A nanobody against a bacterial nuclease-like domain

The target is a bacterial protein containing a Phage-Barnase-EndoU-ColicinE5/D-RelE like nuclease 2 domain, and the binder is a 126-residue nanobody.

Target sequence: MTEQFFCSYLGSEVELTQERKKHILQRHPDLPTAYLELIADTLNQPDQVRRDVRFENTLLFSRWFATLRKGKYAVVAVVSDTFPLERHWIVTAYISRKITQGEIIWTRS

Starting nanobody: QVQLQESGGGLVAAGGSLRLSCAASGNVSSIRLIGWYRQAPGKERELVASILGGVLAGYADSVKGRFTISRDNAKNTVYLAMASLKPEDTAVYYCAAILRSSPGPRELREEDFDYWGQGTQVTVSS

Folding the sequences together gives this model.
């Protein structure tokens, strides 16, 4: 039921629960049917990573997809615990023309 | 090869503050996680704080709210800011690193750390 996605930046798996899938689809009905592949590609090879300083241990992973209509970013928000157990989980995901939240902390070279 | 060098230890009165530094050199891009361990005389080493990817912090219950771990991206240096220090915080403090090539552990254990600094003494007087 819970899916796992490898995240290259974190060097670890990121989980997506069935409850979070339902939440994402309810909140973002403009996501394509293949949205899980967008999430997977974004976590596996992000273009940029941002810190969302409004929340504890929250990172925004983004990747541009020219194949989306007129091109759009996919954004995946991940919350982490690092001690004593390392866990990473998706809280939301969406597509957008621009990313205005968060502070860029890493960019793919 | 990664080298880690601690600094900032010393003698401080209870209730006081210190900031420890862990300077990393060598293949610093290979570092996945920096942890701060401490070892009091006659006791086992204990992990008190960790920082993953330079941004994701975690803390042992005994120091949560008093200690803050952070990273200066420009200097390849991780800091441990220690406030409201207690005599129980007296220990040798070590920084240690896990490399990106190591499997990402679910639980951080002492044997998962690939490189260690030589330690810096913190002494908190009553």
């Amino acid at each position: 039921m819970t899916e796992q996605f490898f995240c290259s930046y974190l060097g670890s798996e990121v989980e997506l629960t069935q409850e979070r899938k339902k939440h994402i689809l309810q909140r973002h009905p403009d996501l394509p049917t293949a949205y899980l592949e967008l999430i997977a590609d974004t976590l596996n090879q992000p273009d940029q990573v941002r810190r969302d300083v409004r929340f504890e241990n929250t990172l925004l992973f983004s990747r541009w997809f020219a194949t989306l209509r007129k091109g759009k970013y996919a954004v995946v928000a991940v919350v982490s615990d690092t001690f004593p157990l390392e866990r990473h989980w998706i809280v939301t995901a969406y597509i957008s023309r621009k990313i205005t939240q968060g502070e860029i902390i890493w960019t793919r070279s | 090869q990664v080298q880690l060098q601690e600094s900032g230890g010393g003698l401080v009165a209870a209730g006081g503050s210190l900031r420890l530094s862990c300077a990393a050199s060598g293949n610093v891009s290979s570092i996945r996680l920096i942890g701060w361990y401490r070892q009091a005389p006659g006791k086992e080493r204990e992990l008190v704080a960790s920082i993953l990817g330079g941004v994701l912090a975690g803390y042992a219950d005994s120091v949560k709210g008093r200690f803050t771990i952070s990273r200066d991206n420009a200097k390849n240096t991780v800091y441990l800011a220690m406030a409201s220090l207690k005599p129980e915080d007296t220990a040798v403090y070590y920084c240690a690193a896990i490399l990106r090539s190591s499997p990402g552990p679910r639980e951080l254990r002492e044997e998962d750390f690939d490189y260690w600094g030589q330690g810096t003494q913190v002494t908190v007087s009553s």

The site combines strands and loops, centering on the target's stretch from S80 to E86, along with L10, N57, L59 and I105. Numbering runs sequentially along each chain, without an antibody scheme. All structures and outcomes here are computed, and none has been confirmed by experiment. Each mutant is compared with the parent, the best design up to that point, and every change is in the binder.

Statement: L52Y with L56S would impair recognition of the target. True?

Prediction: True, and severely. In the parent, these CDR2 leucines make hydrophobic contacts, L52 with the target's T82 and E86, and L56 with its N57, L59 and S80. The mutant has no reliable placement. Tyrosine may crowd the first spot, or serine may underfill the second.

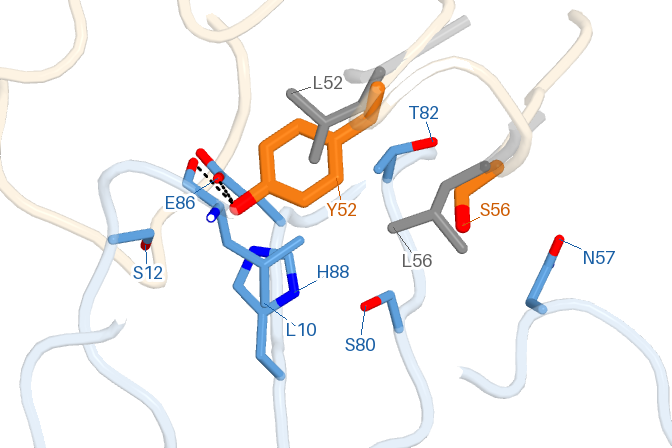
L52Y and L56S near target N57, S80, T82 and E86, with old side chains gray, new ones orange and target residues blue. The close-ups each come from a single predicted structure, whose polar contacts are dashed; the text counts only contacts that most of the models share.

In what direction, if any, would L52S, G58D and P105T move binding?

Prediction: Sharply downward. The parent's G58 hydrogen-bonds through its backbone to target T82, while P105 only grazes E86. No dependable complex emerges. Shrinking L52 or putting a charge beside that backbone bond could each be responsible.

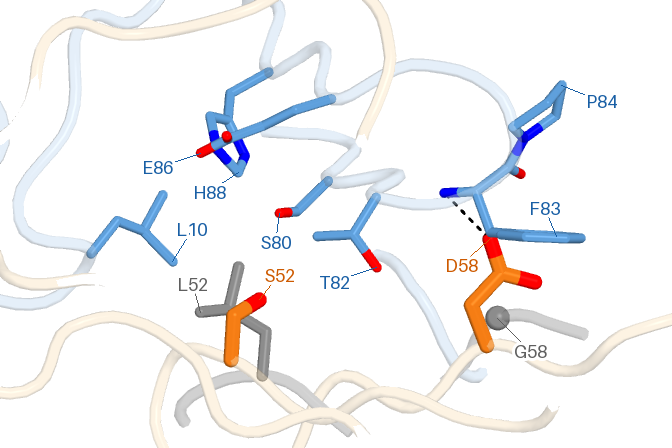
G58D and L52S beside target T82, F83 and E86.

Is the G58L, R100Y, R106H mutant worse at binding than the parent?

Prediction: Yes, far worse. In the parent's CDR3, R100 brushes target Y9 and R106 pairs backbone to backbone with E86. The mutant's position is unresolved. G58 has now been replaced in two failures, hinting that there is little room beside target T82.

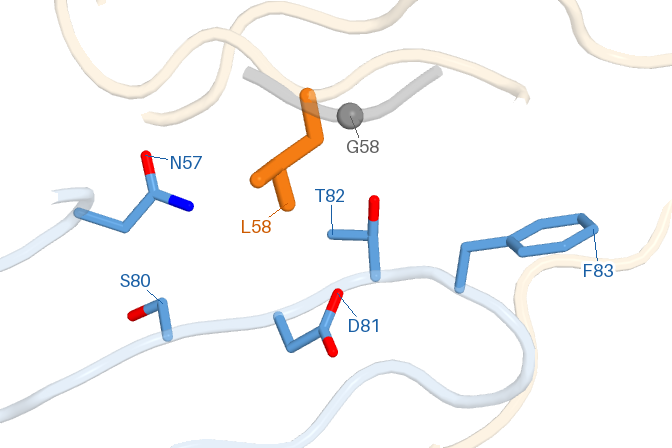
G58L beside target D81, T82 and F83.

Is the R32N, E107M mutant predicted to bind more strongly?

Prediction: No, it appears to bind much more weakly. R32 in CDR1 forms a salt bridge with target E86 and a hydrogen bond to the L10 backbone, while E107 rests against L85. The mutant finds no convincing fit, plausibly because asparagine lacks arginine's reach and charge.

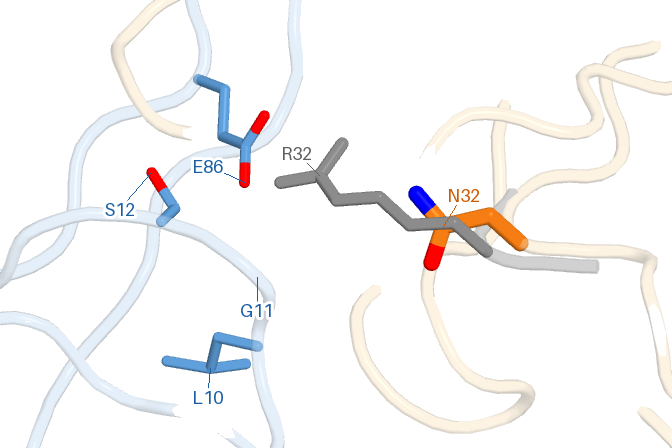
R32N near target L10, G11 and E86.

Statement: A57T with S101K would impair recognition of the target. True?

Prediction: Not true; recognition would improve, and this mutant becomes the parent. Binder position 57 keeps its backbone hydrogen bonds to the target's N57 and T82, and position 101 has no lasting contact before or after. The contacts do not explain the gain.

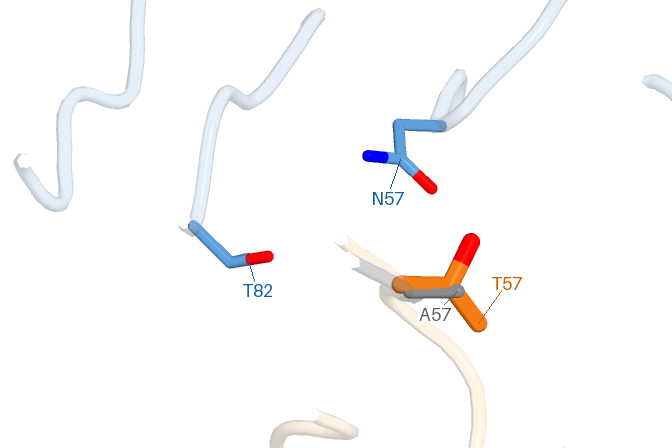
A57T next to target N57 and T82.

In what direction, if any, would R32T and G104D move binding?

Prediction: Steeply downward. The nanobody docks differently. Position 32 gives up the target's L10 and E86 for W89, and position 104, formerly just skimming G11, lies against V91. Arginine may help fix the original orientation, though the new aspartate could also disturb it.

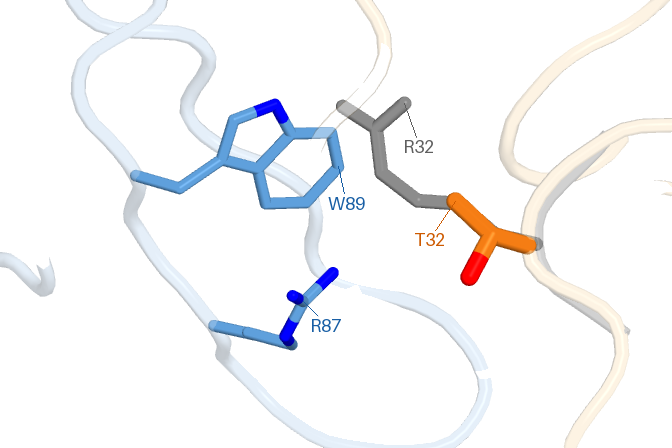
R32T near target R87 and W89, with the old binder overlaid on the new pose.

Is the L56F, K101S mutant worse at binding than the parent?

Prediction: Yes, much worse, and its placement is uncertain. K101S restores the starting serine at a position without stable contact. Suspicion therefore falls on phenylalanine, whose rigid ring may not fit where leucine meets the target's N57, L59 and S80.

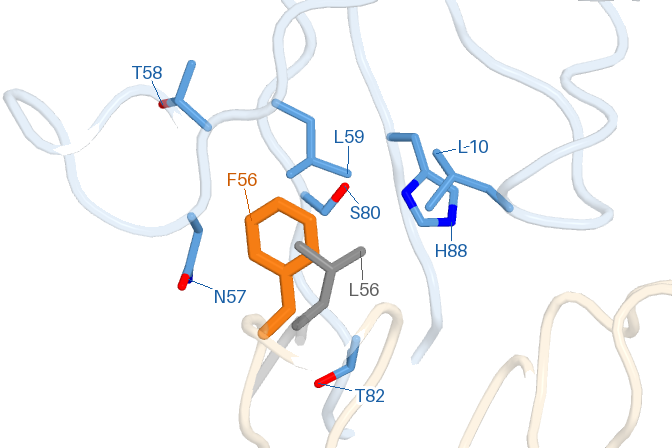
L56F among target N57, L59 and S80.

Is the R32Y, E107L mutant predicted to bind more strongly?

Prediction: No, it appears to bind more weakly. Y32 touches and hydrogen-bonds to target E86, but the salt bridge and the bond to L10 are gone. Position 107 shifts from target L85 to P84. Tyrosine seems only a partial substitute for arginine.

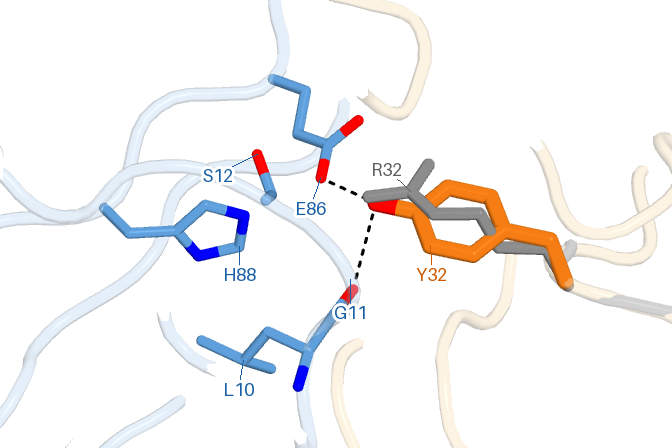
R32Y near target L10 and E86.

Statement: S50R with L52S would impair recognition of the target. True?

Prediction: True, greatly. The parent's S50 lightly touches the target's T82 and F83, and L52 lies on T82 and E86. The mutant cannot be placed with confidence. Arginine may be too large here, while serine removes most of leucine's packing surface.

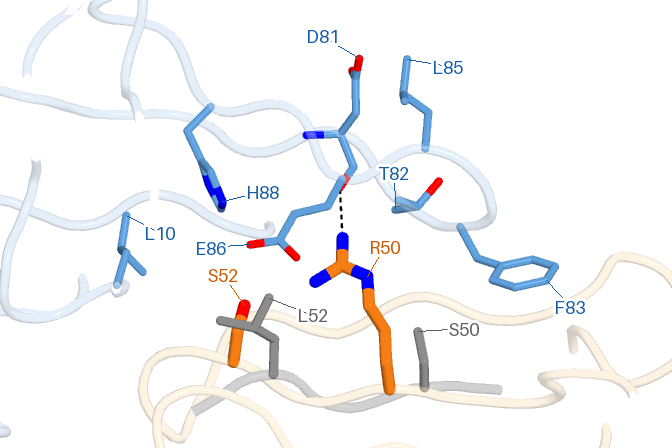
S50R and L52S facing target T82, F83 and E86.

In what direction, if any, would I34V, L56F and G58S move binding?

Prediction: Far downward, with no settled binding mode. I34 has no regular target contact in the parent. The other changes affect L56's packing and G58's bond to target T82, both at positions already under suspicion, so blame cannot be apportioned.

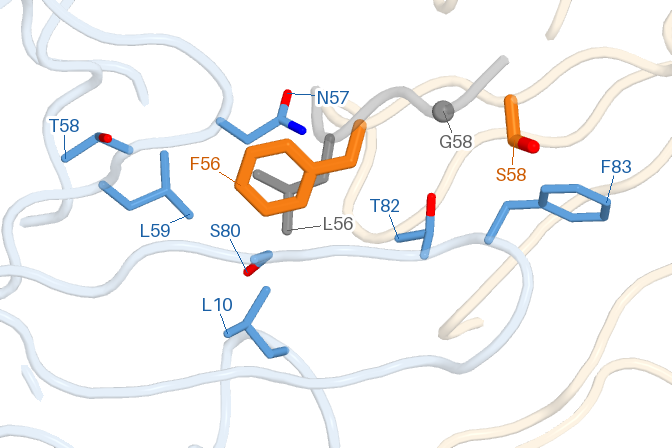
L56F and G58S near target N57, L59 and T82.

Is the L52F, L56F, G104R mutant worse at binding than the parent?

Prediction: Yes, by a wide margin. Rings replace the leucines on either side of target T82, and arginine replaces a glycine that grazes G11. No trustworthy arrangement results. The added bulk may keep CDR2 from seating.

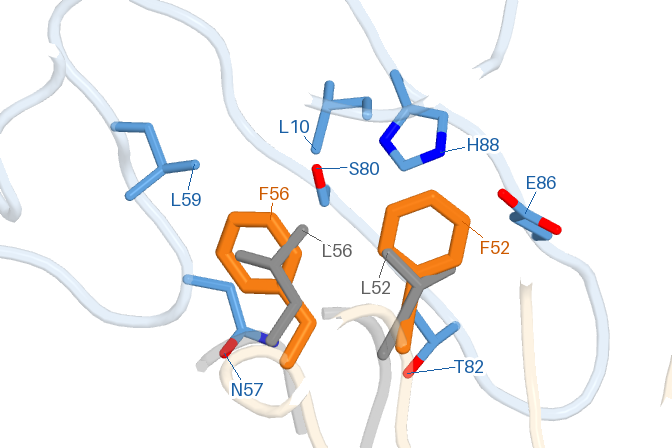
L56F and L52F around target L59, T82 and E86.

Is the L56F, T57S mutant predicted to bind more strongly?

Prediction: No, it appears far weaker and lacks a well-defined position. Binder T57 bonds to the target's N57 and T82 through its backbone, which serine could also do. The recurring F56 is the likelier cause.

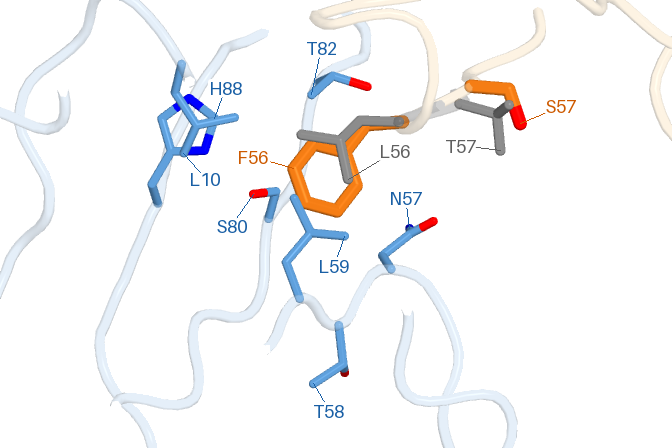
L56F and T57S beside target N57, L59 and T82.

Statement: L56F, R106K and L108I would impair recognition of the target. True?

Prediction: True, markedly. The parent's R106 hydrogen-bonds to the backbone of target E86, and L108 pairs backbone to backbone with P84. The mutant's docking is unreliable. Both CDR3 changes are conservative, so F56 is again suspect, although it is never tested alone.

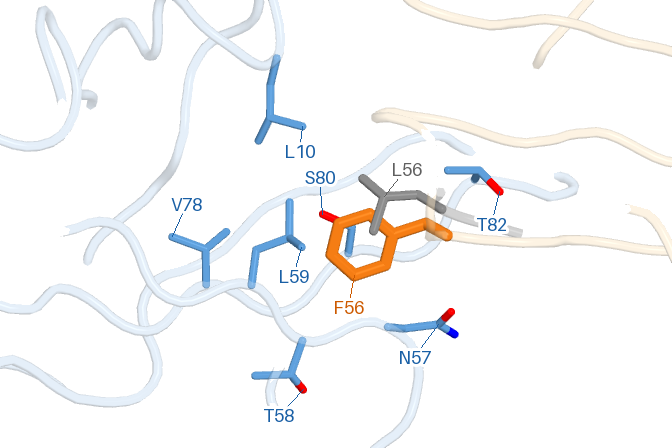
L56F near target L59, V78 and S80.

In what direction, if any, would G53N, P103T and E107L move binding?

Prediction: Upward, and all three changes pass into the new parent. G53 hardly reaches target Y9, whereas N53 lies against it and hydrogen-bonds to its backbone. Position 103 trades a faint touch on target G11 for faint ones on Q4 and E13. Position 107 moves from target L85 to P84, a nonpolar neighbor suited to leucine.

Elsewhere, binder S50 gains a bond to the T82 backbone, while K101 and S102 engage target G11. No single change can claim the gain, but the presence of L107 here suggests that R32Y was the liability in their earlier pairing.

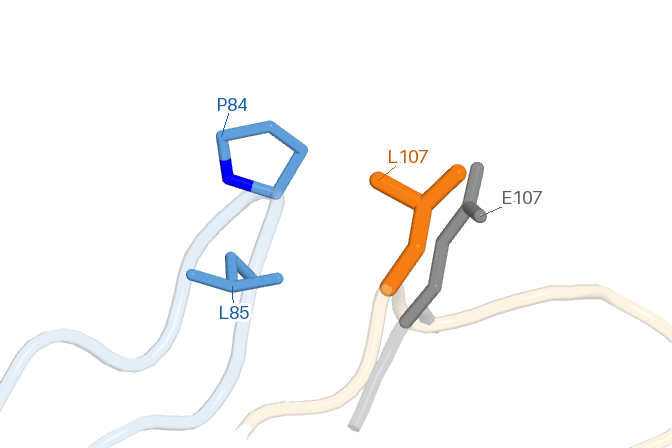
E107L beside target P84 and L85.

Is the N53V, K101T mutant worse at binding than the parent?

Prediction: No, they are comparable, and the parent stays. Valine cannot make asparagine's hydrogen bond, but it contacts both Y9 and L10 of the target. T101 loses lysine's contacts with target F6 and G11. Binder S102 also releases G11 and S12, and S50 loses its bond to the T82 backbone. Valine's packing may compensate, or these contacts may contribute little.

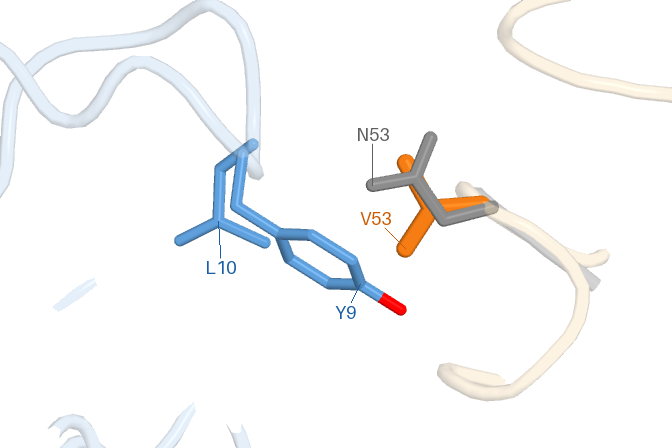
N53V next to target Y9 and L10.

Is the L52Q, R106L mutant predicted to bind more strongly?

Prediction: No, it appears to bind more weakly. Q52 still touches target T82 and hydrogen-bonds to E86 instead of packing against it. L106 keeps the backbone pairing with E86 but loses the salt bridge that R106 makes in this parent. Binder S50 and G58 lose their bonds to T82. These losses apparently outweigh new contacts of binder L56 with T82 and L108 with F83.

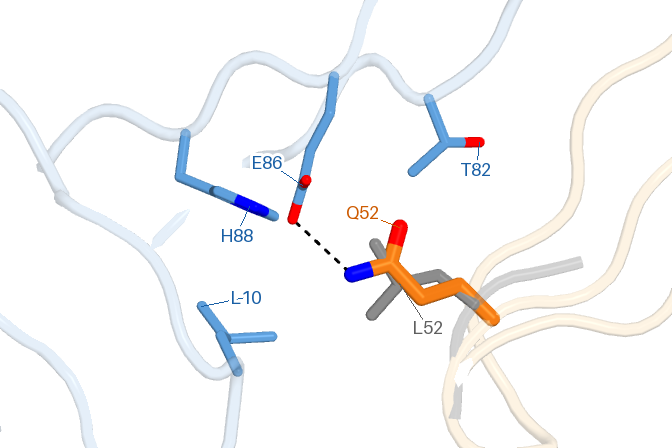
L52Q beside target T82 and E86.

Statement: L33I with L56I would impair recognition of the target. True?

Prediction: Not true; recognition would improve, and both changes are kept. Position 33 in CDR1 goes from no consistent contact to a light touch on the target's T82 and E86. I56 retains the target's N57, L59 and S80 and adds T82, while binder L107 gains L85. The improvement comes even though binder L52, T57 and G58 lose their T82 contacts. Isoleucine keeps leucine's size with different branching and may fit better, though neither change is isolated.

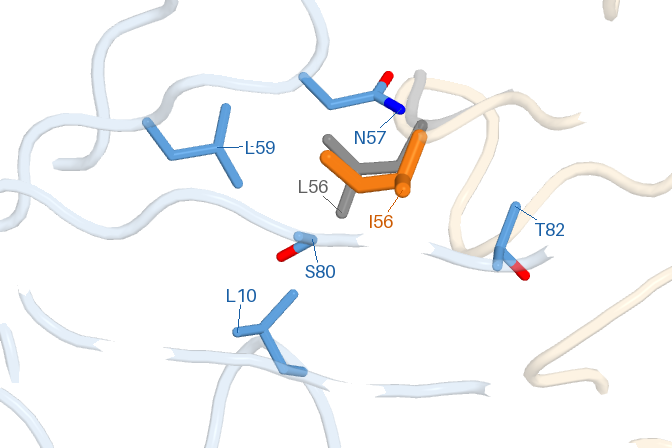
L56I among target N57, L59, S80 and T82.

The best design overall carries L33I, G53N, L56I, A57T, S101K, P103T and E107L. It is predicted to bind far better than the starting nanobody, with a confidently modelled interface.

Final sequence: QVQLQESGGGLVAAGGSLRLSCAASGNVSSIRIIGWYRQAPGKERELVASILNGVITGYADSVKGRFTISRDNAKNTVYLAMASLKPEDTAVYYCAAILRKSTGPRLLREEDFDYWGQGTQVTVSS

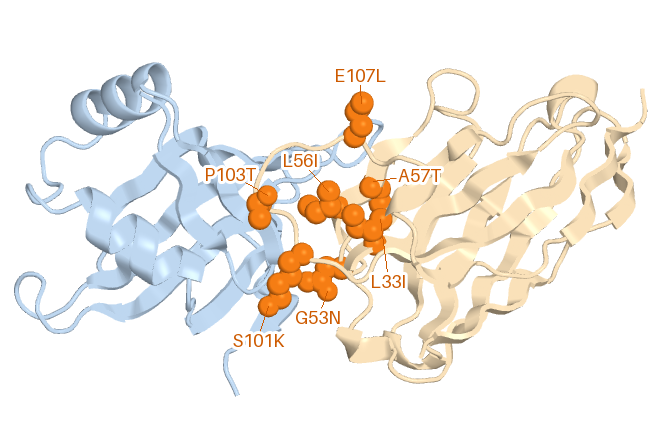
The final complex, with the target pale blue, the binder pale orange and side chains that differ from the start as orange spheres.

For this target, the predictions favor a binder with arginine at 32, reaching target E86 and the L10 backbone, and medium-sized aliphatic side chains in CDR2: leucine at 52 against E86, and isoleucine at 56 against N57, L59, S80 and T82. They favor keeping binder positions 50 and 58 small, and accept asparagine or valine at 53 against target Y9. Framework L47 and A60 cover target F83. CDR3 supplies backbone bonds from S102, R106 and L108 to the target's G11, E13, E86 and P84, with leucine at 107 over P84 and L85.

The changes to avoid are aromatic rings or serine at binder positions 52 and 56, and any of the tested replacements for R32 or G58. Because every mutant combines changes, these preferences are inferred from recurring patterns.